# Side-chain edits in a minibinder against a GIY-YIG nuclease family protein

A surface that mixes hydrophobic and charged side chains poses a double problem: a binder has to cover the nonpolar atoms without leaving the neighbouring charges cut off from both water and a partner. The site considered here, on a GIY-YIG nuclease family protein from Oscillospiraceae, is of this kind. It is largely helical, with leucine, isoleucine and tryptophan set among acidic residues and lysines.

Target sequence: MDVKTRKKEILKEYKERAITGGAYVITNKVTGKMLLMCETDLKGSQNRFNFMSMTGSCFNSKLQKDWNEFGARSFTFTILEELEMKETQNIVEFKEDLKILEELWREKLGEDKLY

The starting design is an 82-residue minibinder: GLSSAPRIIIRAAAAIIRLAGNGKPGSDEFRLEVRKLEILINFIRYLNAQYRAAGDYETLRRSEALLAILVEILETAQRLLQ

Co-folded model of the target and the binder:
């Protein structure tokens, strides 16, 4: 396979890539408390958490106090549900869907367990 | 079980029925509740996949029965919007 054909295949795969949003939690393993987040790009969300975990730096104000007290190793990242943006949606409409999804998960998880 | 179903599901379905019965299909409120029901149905489908993977077939059966009712409501509401 020549370089031109391989480059074309890579570009096609990138263009066909779906952006996967959804709901996730960052869980404090010591207390059981969870931060519920719904975001447009779960891979980006995971990458940001991995960066916080690796550096020991917290970029989320709701977690900051407990992050300082219990340390980065006390926190885990778990995806709850994936939601794909439809081809007929723009990003504003997709964010509205994610707000609805957050309300569902908030009700299921229970407010008393959430940051 | 069905006791764990979010109350938002029941409220969205009830709102769709009420608004259709009051001659308001196609209103902004009706459209919002239809969109809520679409998201709720996907949520239930996602949970059902988890119940199936865990072998919790009793919960799955009850959840699928509820899902069938919600899908029928959604399909009817979507026809009213066309």
């Amino acid at each position: 396979m020549d370089v031109k054909t391989r480059k074309k295949e890579i570009l096609k795969e990138y263009k066909e890539r779906a952006i996967t949003g959804g709901a996730y939690v960052i869980t404090n393993k010591v207390t059981g408390k969870m931060l519920l987040m719904c975001e447009t790009d779960l891979k980006g969300s995971q990458n940001r958490f991995n960066f916080m975990s690796m550096t020991g730096s917290c970029f989320n104000s709701k977690l900051q106090k407990d992050w300082n007290e219990f340390g980065a190793r006390s926190f885990t990242f778990t995806i709850l549900e994936e939601l794909e943006m439809k081809e007929t949606q723009n990003i504003v409409e997709f964010k509205e869907d994610l707000k609805i999804l957050e309300e569902l998960w908030r009700e299921k998880l229970g407010e008393d367990k959430l940051y | 079980g069905l006791s764990s179903a979010p109350r938002i599901i029941i409220r969205a379905a009830a709102a769709i029925i009420r608004l259709a019965g009051n001659g308001k299909p196609g209103s902004d409120e009706f459209r919002l509740e239809v969109r809520k029901l679409e998201i709720l149905i996907n949520f239930i489908r996602y949970l059902n996949a988890q119940y199936r993977a865990a072998g919790d077939y009793e919960t799955l059966r009850r959840s699928e029965a509820l899902l069938a009712i919600l899908v029928e409501i959604l399909e009817t509401a979507q026809r009213l919007l066309q």

All structures and binding outcomes described here are predicted by computation, and none is measured experimentally. Each round compares a variant with the parent, the best design up to that point. Edits are always made in the binder.

## Round 1: arginine in place of Tyr46

With arginine in place of Tyr46, the variant comes out far behind in the prediction. The tyrosine, on binder helix 2, rests against target Leu80 and Glu81 in a strand, whereas the arginine variant cannot be placed reliably. Despite the nearby glutamate, a flexible cation seems a poor substitute for a largely nonpolar side chain.

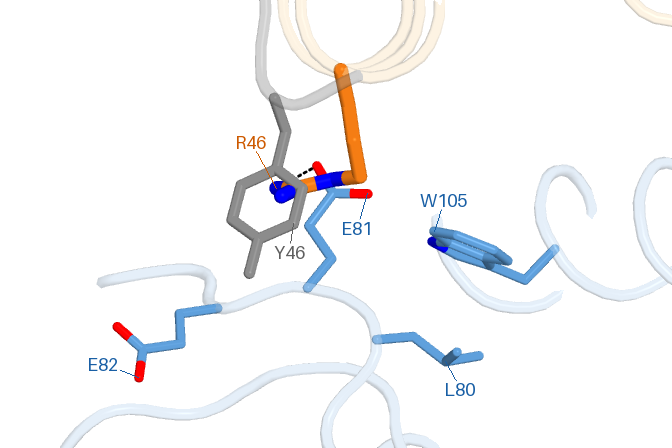
Arginine (orange) in place of Tyr46 (gray), with target Leu80, Glu81, Glu82 and Trp105 in blue. These views use one predicted model apiece and draw its polar contacts as dashes; only those that persist from model to model count as bonds in the text.

## Round 2: tyrosine in place of Ile39

Tyrosine in place of Ile39 also falls far behind in the prediction. The isoleucine reaches from helix 2 to target Asp97, Ile100 and Leu101. The variant has no dependable binding geometry, plausibly because a long, rigid ring cannot fit that space.

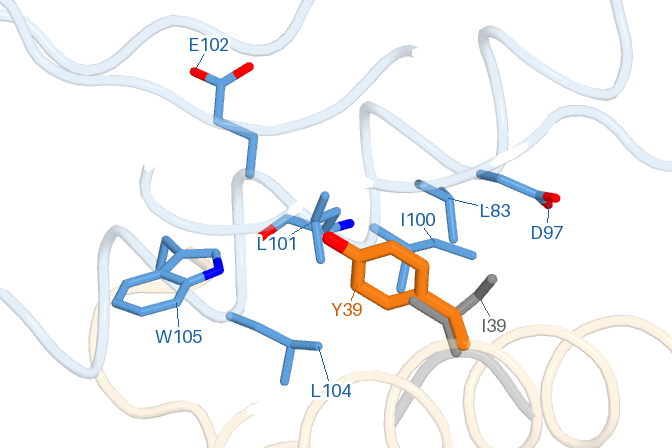
Tyrosine in place of Ile39, overlaid on the parent's pose near target Asp97, Ile100 and Leu101.

## Round 3: tyrosine in place of Ile8, lysine in place of Arg35

Combining tyrosine in place of Ile8 with lysine in place of Arg35 puts the design far behind in the prediction. In the parent, Ile8 on helix 1 touches target Glu103 and Leu104 and makes a backbone hydrogen bond to Glu107. Arg35 on helix 2 forms a salt bridge with target Asp97. The variant's placement is uncertain, and the loss cannot be assigned to either edit.

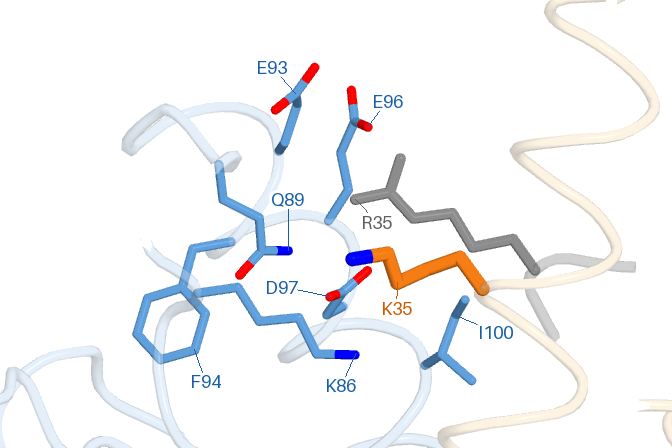
Lysine in place of Arg35, with target residues including Glu93, Glu96 and Asp97.

## Round 4: alanine in place of Arg35

Alanine in place of Arg35 comes out far behind in the prediction. A methyl group cannot supply the salt bridge to target Asp97, and no well-defined complex emerges. This single edit suggests that the arginine helps anchor the binder.

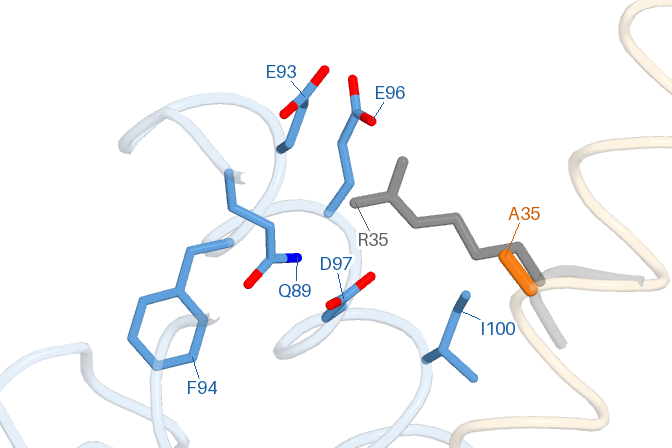
Alanine in place of Arg35, superimposed on the parent's pose beside target Glu93, Glu96 and Asp97.

## Round 5: tyrosine in place of Leu40

With tyrosine in place of Leu40, the variant comes out ahead in the prediction. Leucine at this helix 2 position meets only target Leu104, while tyrosine also reaches Ile100. The larger ring probably covers more of the hydrophobic patch, and this variant becomes the parent.

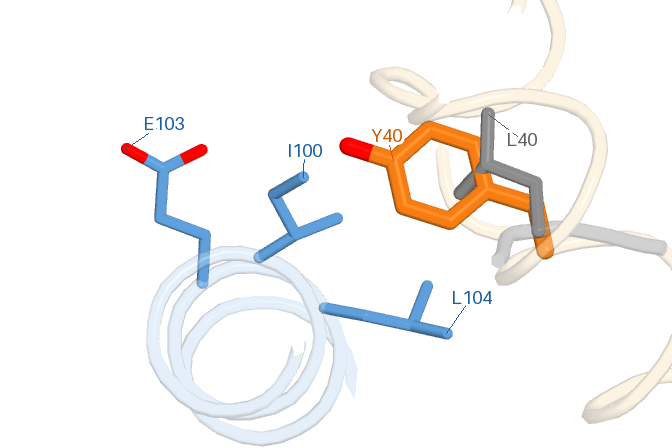
Tyrosine in place of Leu40, with target Ile100, Glu103 and Leu104.

## Round 6: alanine in place of Ile8

Alanine in place of Ile8 leaves the design behind in the prediction. The isoleucine lies against target Glu103, Leu104 and Glu107, with a backbone hydrogen bond to the last, but alanine only grazes Glu107. Binder Phe43 gains a backbone hydrogen bond to target Glu81, apparently too little to offset the contact lost by helix 1.

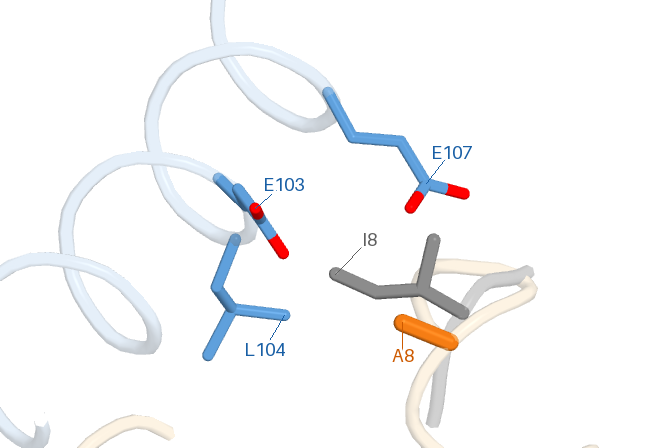
Alanine in place of Ile8, with target Glu103, Leu104 and Glu107.

## Round 7: alanine in place of Phe43

The prediction puts alanine in place of Phe43 far behind. This helix 2 ring sits among target Glu81, Leu104, Trp105 and Lys108, and without it the binder finds no convincing position. Truncation likely leaves a gap in the middle of the interface.

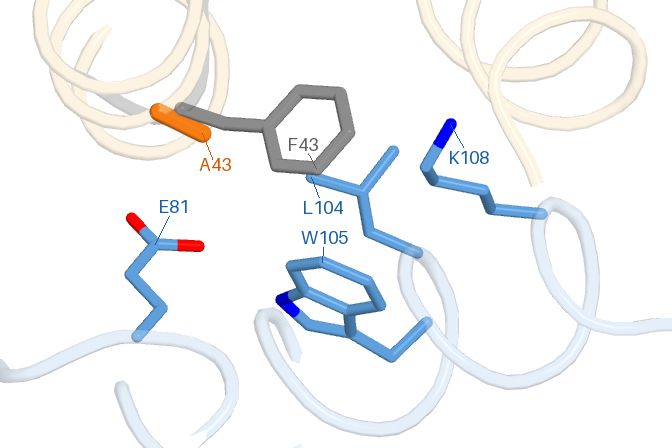
Alanine in place of Phe43, overlaid on the parent's pose with target Glu81, Leu104, Trp105 and Lys108.

## Round 8: asparagine in place of Ile8, lysine in place of Phe43

Asparagine in place of Ile8, together with lysine in place of Phe43, comes out far behind in the prediction. Both original side chains touch target Leu104, and the more polar variant has no reliable pose. Lysine could be repelled by target Lys108, though the effects of the two edits cannot be separated.

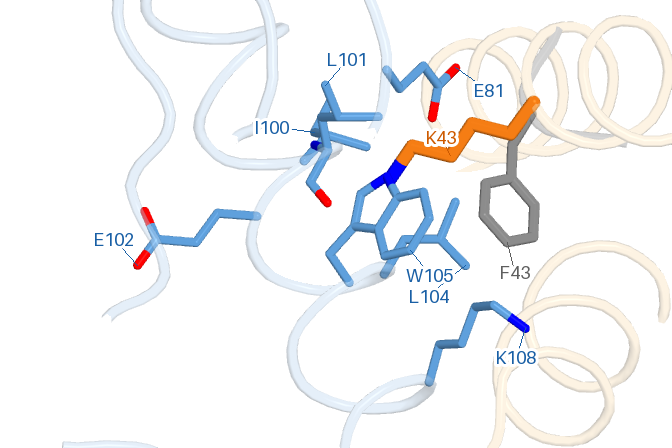
Lysine in place of Phe43, laid onto the parent's pose near target Leu104, Trp105 and Lys108.

## Round 9: threonine in place of Ile39, histidine in place of Phe43

With threonine in place of Ile39 and histidine in place of Phe43, the variant comes out about level in the prediction. Threonine keeps contact with target Ile100 and Leu101 but loses Asp97. Histidine retains the phenylalanine's neighbours and adds hydrogen bonds to target Glu81 and Lys108. Elsewhere, binder Pro6 meets target Lys108 and binder Arg35 meets target Glu96.

Preserving a branched shape at 39 and a flat ring at 43 may explain the tolerance, although one edit could be offsetting the other. The parent is unchanged.

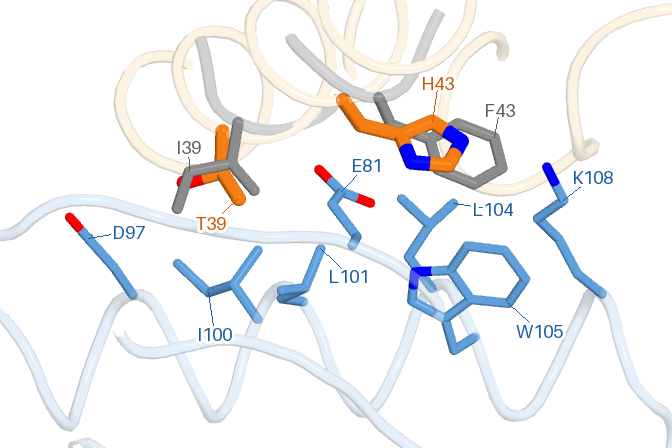
Threonine in place of Ile39 and histidine in place of Phe43, with target residues including Glu81, Ile100, Leu101 and Lys108.

## Round 10: isoleucine in place of Tyr46

Isoleucine in place of Tyr46 moves the design ahead in the prediction. The tyrosine touches target Leu80 and Glu81 and hydrogen-bonds to the Leu80 backbone, whereas isoleucine sits against Glu81 and Trp105.

The pose also shifts. Binder Ser4 now touches target Lys108 and hydrogen-bonds to its backbone, binder Arg11 gains a salt bridge with target Glu103, and binder Ile8 stops packing against target Glu107. The benefit may come from nonpolar contact with the tryptophan, from the repositioning, or both. Ile46 joins Tyr40 in the parent.

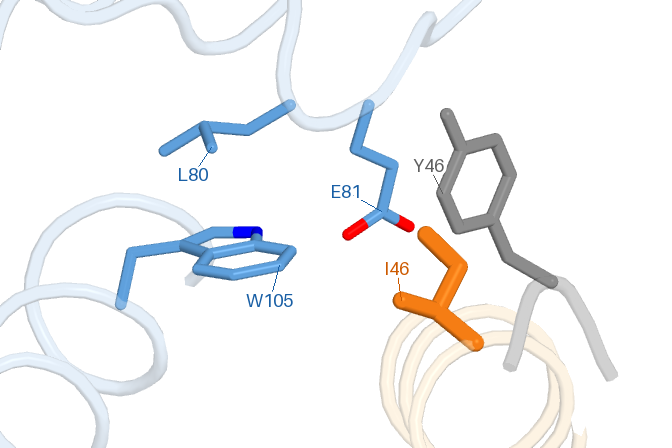
Isoleucine in place of Tyr46, with target Leu80, Glu81 and Trp105.

## Round 11: serine in place of Ile39

Serine in place of Ile39 lands far behind in the prediction. The isoleucine contacts target Asp97 and Ile100 in this parent, and the serine variant cannot be positioned with confidence. Taken with the tyrosine and threonine variants, this points to a preference for a compact, beta-branched side chain.

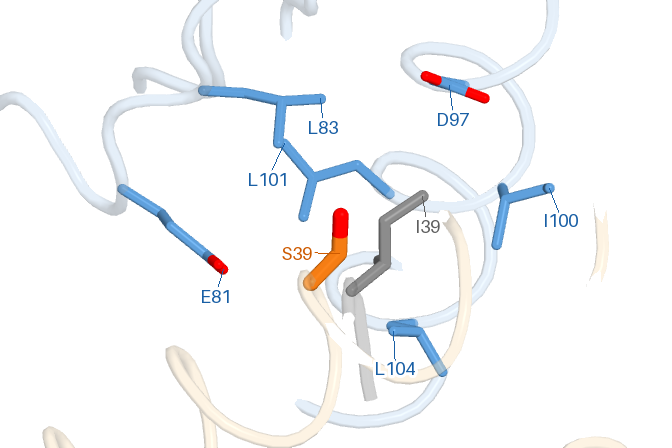
Serine in place of Ile39, superimposed on the parent's pose near target Asp97, Ile100 and Leu101.

## Round 12: isoleucine in place of Arg11

With isoleucine in place of Arg11, the design comes out behind in the prediction. The arginine, on helix 1, forms salt bridges with target Glu103 and Glu107 and touches Leu104. Isoleucine makes no lasting contact, and binder Ser4 loses its hold on target Lys108. A long cation appears better matched to this acidic edge.

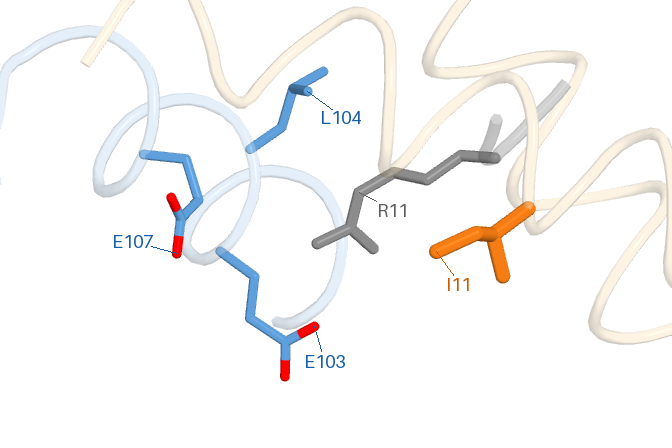
Isoleucine in place of Arg11, with target Glu103, Leu104 and Glu107.

## Round 13: phenylalanine in place of Ile8

Phenylalanine in place of Ile8 drops far behind in the prediction. Contact moves from target Leu104 to Glu107. Binder Asn42 gains a hydrogen bond to target Glu81, but binder Ser4 and Arg11 lose their links to target Lys108 and Glu103, respectively. The bulky ring may disturb the seating of helix 1.

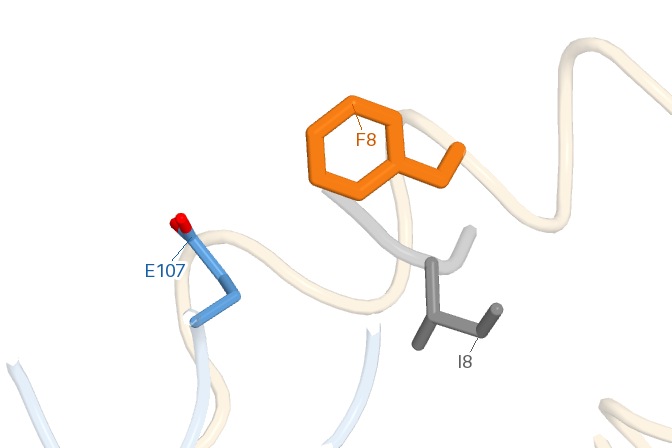
Phenylalanine in place of Ile8 beside target Glu107, with the parent laid onto the variant's pose.

## Round 14: aspartate in place of Gln50

The prediction places aspartate in place of Gln50 ahead of the parent. At this helix 2 position, a hydrogen bond to target Lys108 becomes a salt bridge. Binder Arg7 also gains a salt bridge with target Glu107, while binder Arg11 loses its bridge to Glu103. Binder Ser4 and Ile39 no longer pack against target Lys108 and Ile100, respectively. The new charge pairing seems to outweigh these losses, and Asp50 is carried forward.

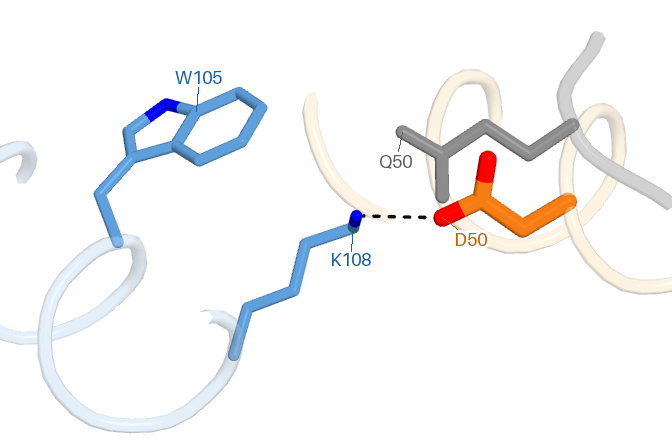
Aspartate in place of Gln50, with target Trp105 and Lys108.

## Round 15: alanine in place of Ile9

Alanine in place of Ile9 comes out ahead in the prediction. Neither side chain at this helix 1 position consistently touches the target. Binder Ser4 gains hydrogen bonding to target Glu107, and binder Arg35 meets target Gln89. Meanwhile, binder Arg7 loses its salt bridge, and binder Ile8 and Arg11 ease off target Leu104. These contacts do not clearly explain the gain. Ala9 enters the parent.

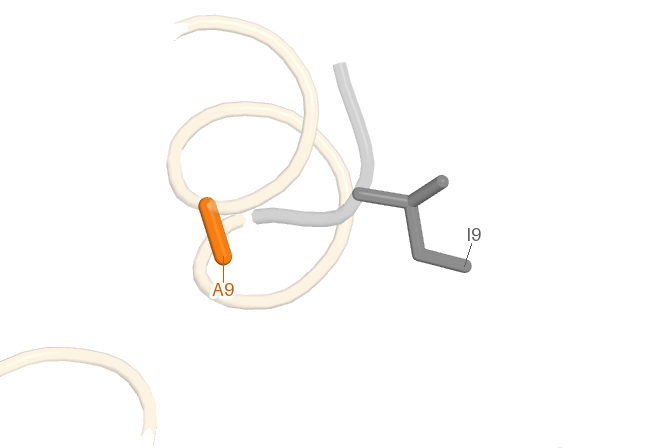
Alanine in place of Ile9, with the parent overlaid on the variant's pose and no target residue near enough to draw.

## Round 16: tryptophan in place of Asp50

Tryptophan in place of Asp50 sends the design far behind in the prediction. The indole lies against target Trp105 and Lys108, but the salt bridge to that lysine disappears, as does binder Arg35's contact with target Gln89. Complementary charge appears to be worth more here than nonpolar bulk.

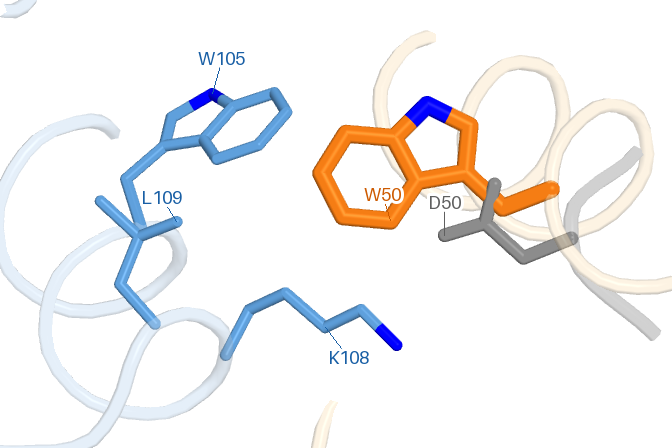
Tryptophan in place of Asp50, with target Trp105, Lys108 and Leu109.

## Round 17: lysine in place of Ile8, aspartate in place of Glu38

Lysine in place of Ile8, paired with aspartate in place of Glu38, comes out ahead in the prediction. Position 8 trades a glancing contact with target Leu104 for an equally light one with Glu103. On helix 2, Asp38 keeps the glutamate's salt bridge to target Lys86. Lysine may suit the acidic surroundings, and the shorter acid may lose less flexibility on pairing, but neither edit is tested alone. Both are retained.

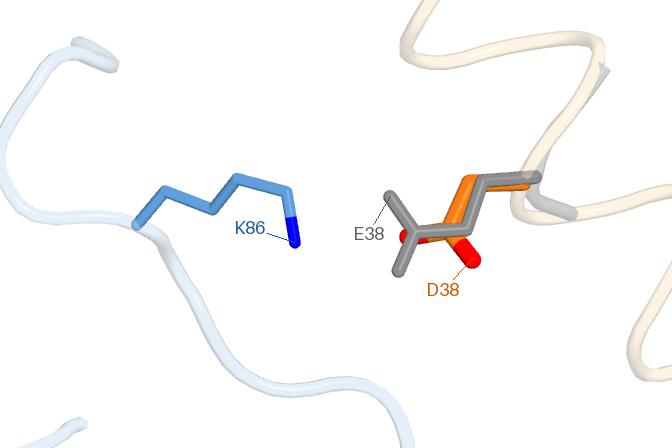
Aspartate in place of Glu38, with target Lys86.

## The combined edits

The best design is the round 17 variant, which differs from the start by Lys8, Ala9, Asp38, Tyr40, Ile46 and Asp50. It comes out far ahead of the starting design in the prediction, and its interface is modelled with confidence.

Final sequence: GLSSAPRKAIRAAAAIIRLAGNGKPGSDEFRLEVRKLDIYINFIRILNADYRAAGDYETLRRSEALLAILVEILETAQRLLQ

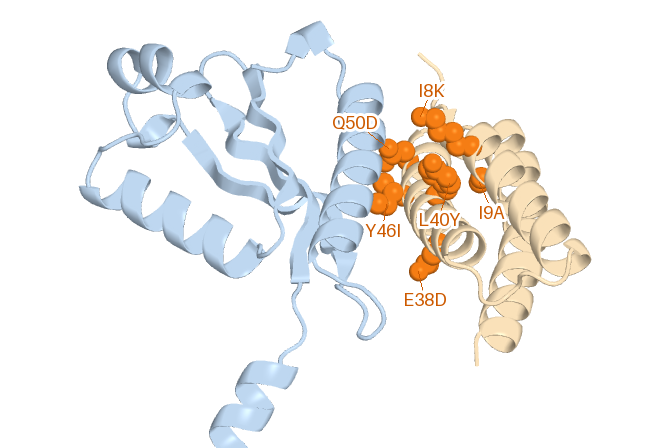
The whole final complex, with the target pale blue, the binder pale orange and side chains that differ from the start as orange spheres.

The predictions favor an interface carried by binder helix 2, with a largely nonpolar centre flanked by charges. In the centre, they favor a compact, beta-branched residue at 39, a tyrosine at 40 spanning target Ile100 and Leu104, an aromatic ring at 43 against target Leu104, Trp105 and Lys108, and isoleucine at 46 beside target Glu81 and Trp105. Binder Lys36 and Leu47 add packing against target Ile100 and Lys108, respectively.

Around that centre, the favored pairings are arginine at 35 with target Asp97, an acid at 38 with target Lys86, and aspartate at 50 with target Lys108. Helix 1 contributes more lightly, through hydrogen bonding from Ser4 to target Glu107. Alanine at 9 and arginine at 11 each fare better than isoleucine, although neither is a steady contact in the final complex.

The single edits to avoid, by these predictions, are alanine at 35 or 43, tyrosine or serine at 39, arginine at 46, tryptophan at 50, and phenylalanine or alanine at 8. Overall, predicted binding is best when side chains fit the shape of the hydrophobic patch and opposite charges meet around its rim.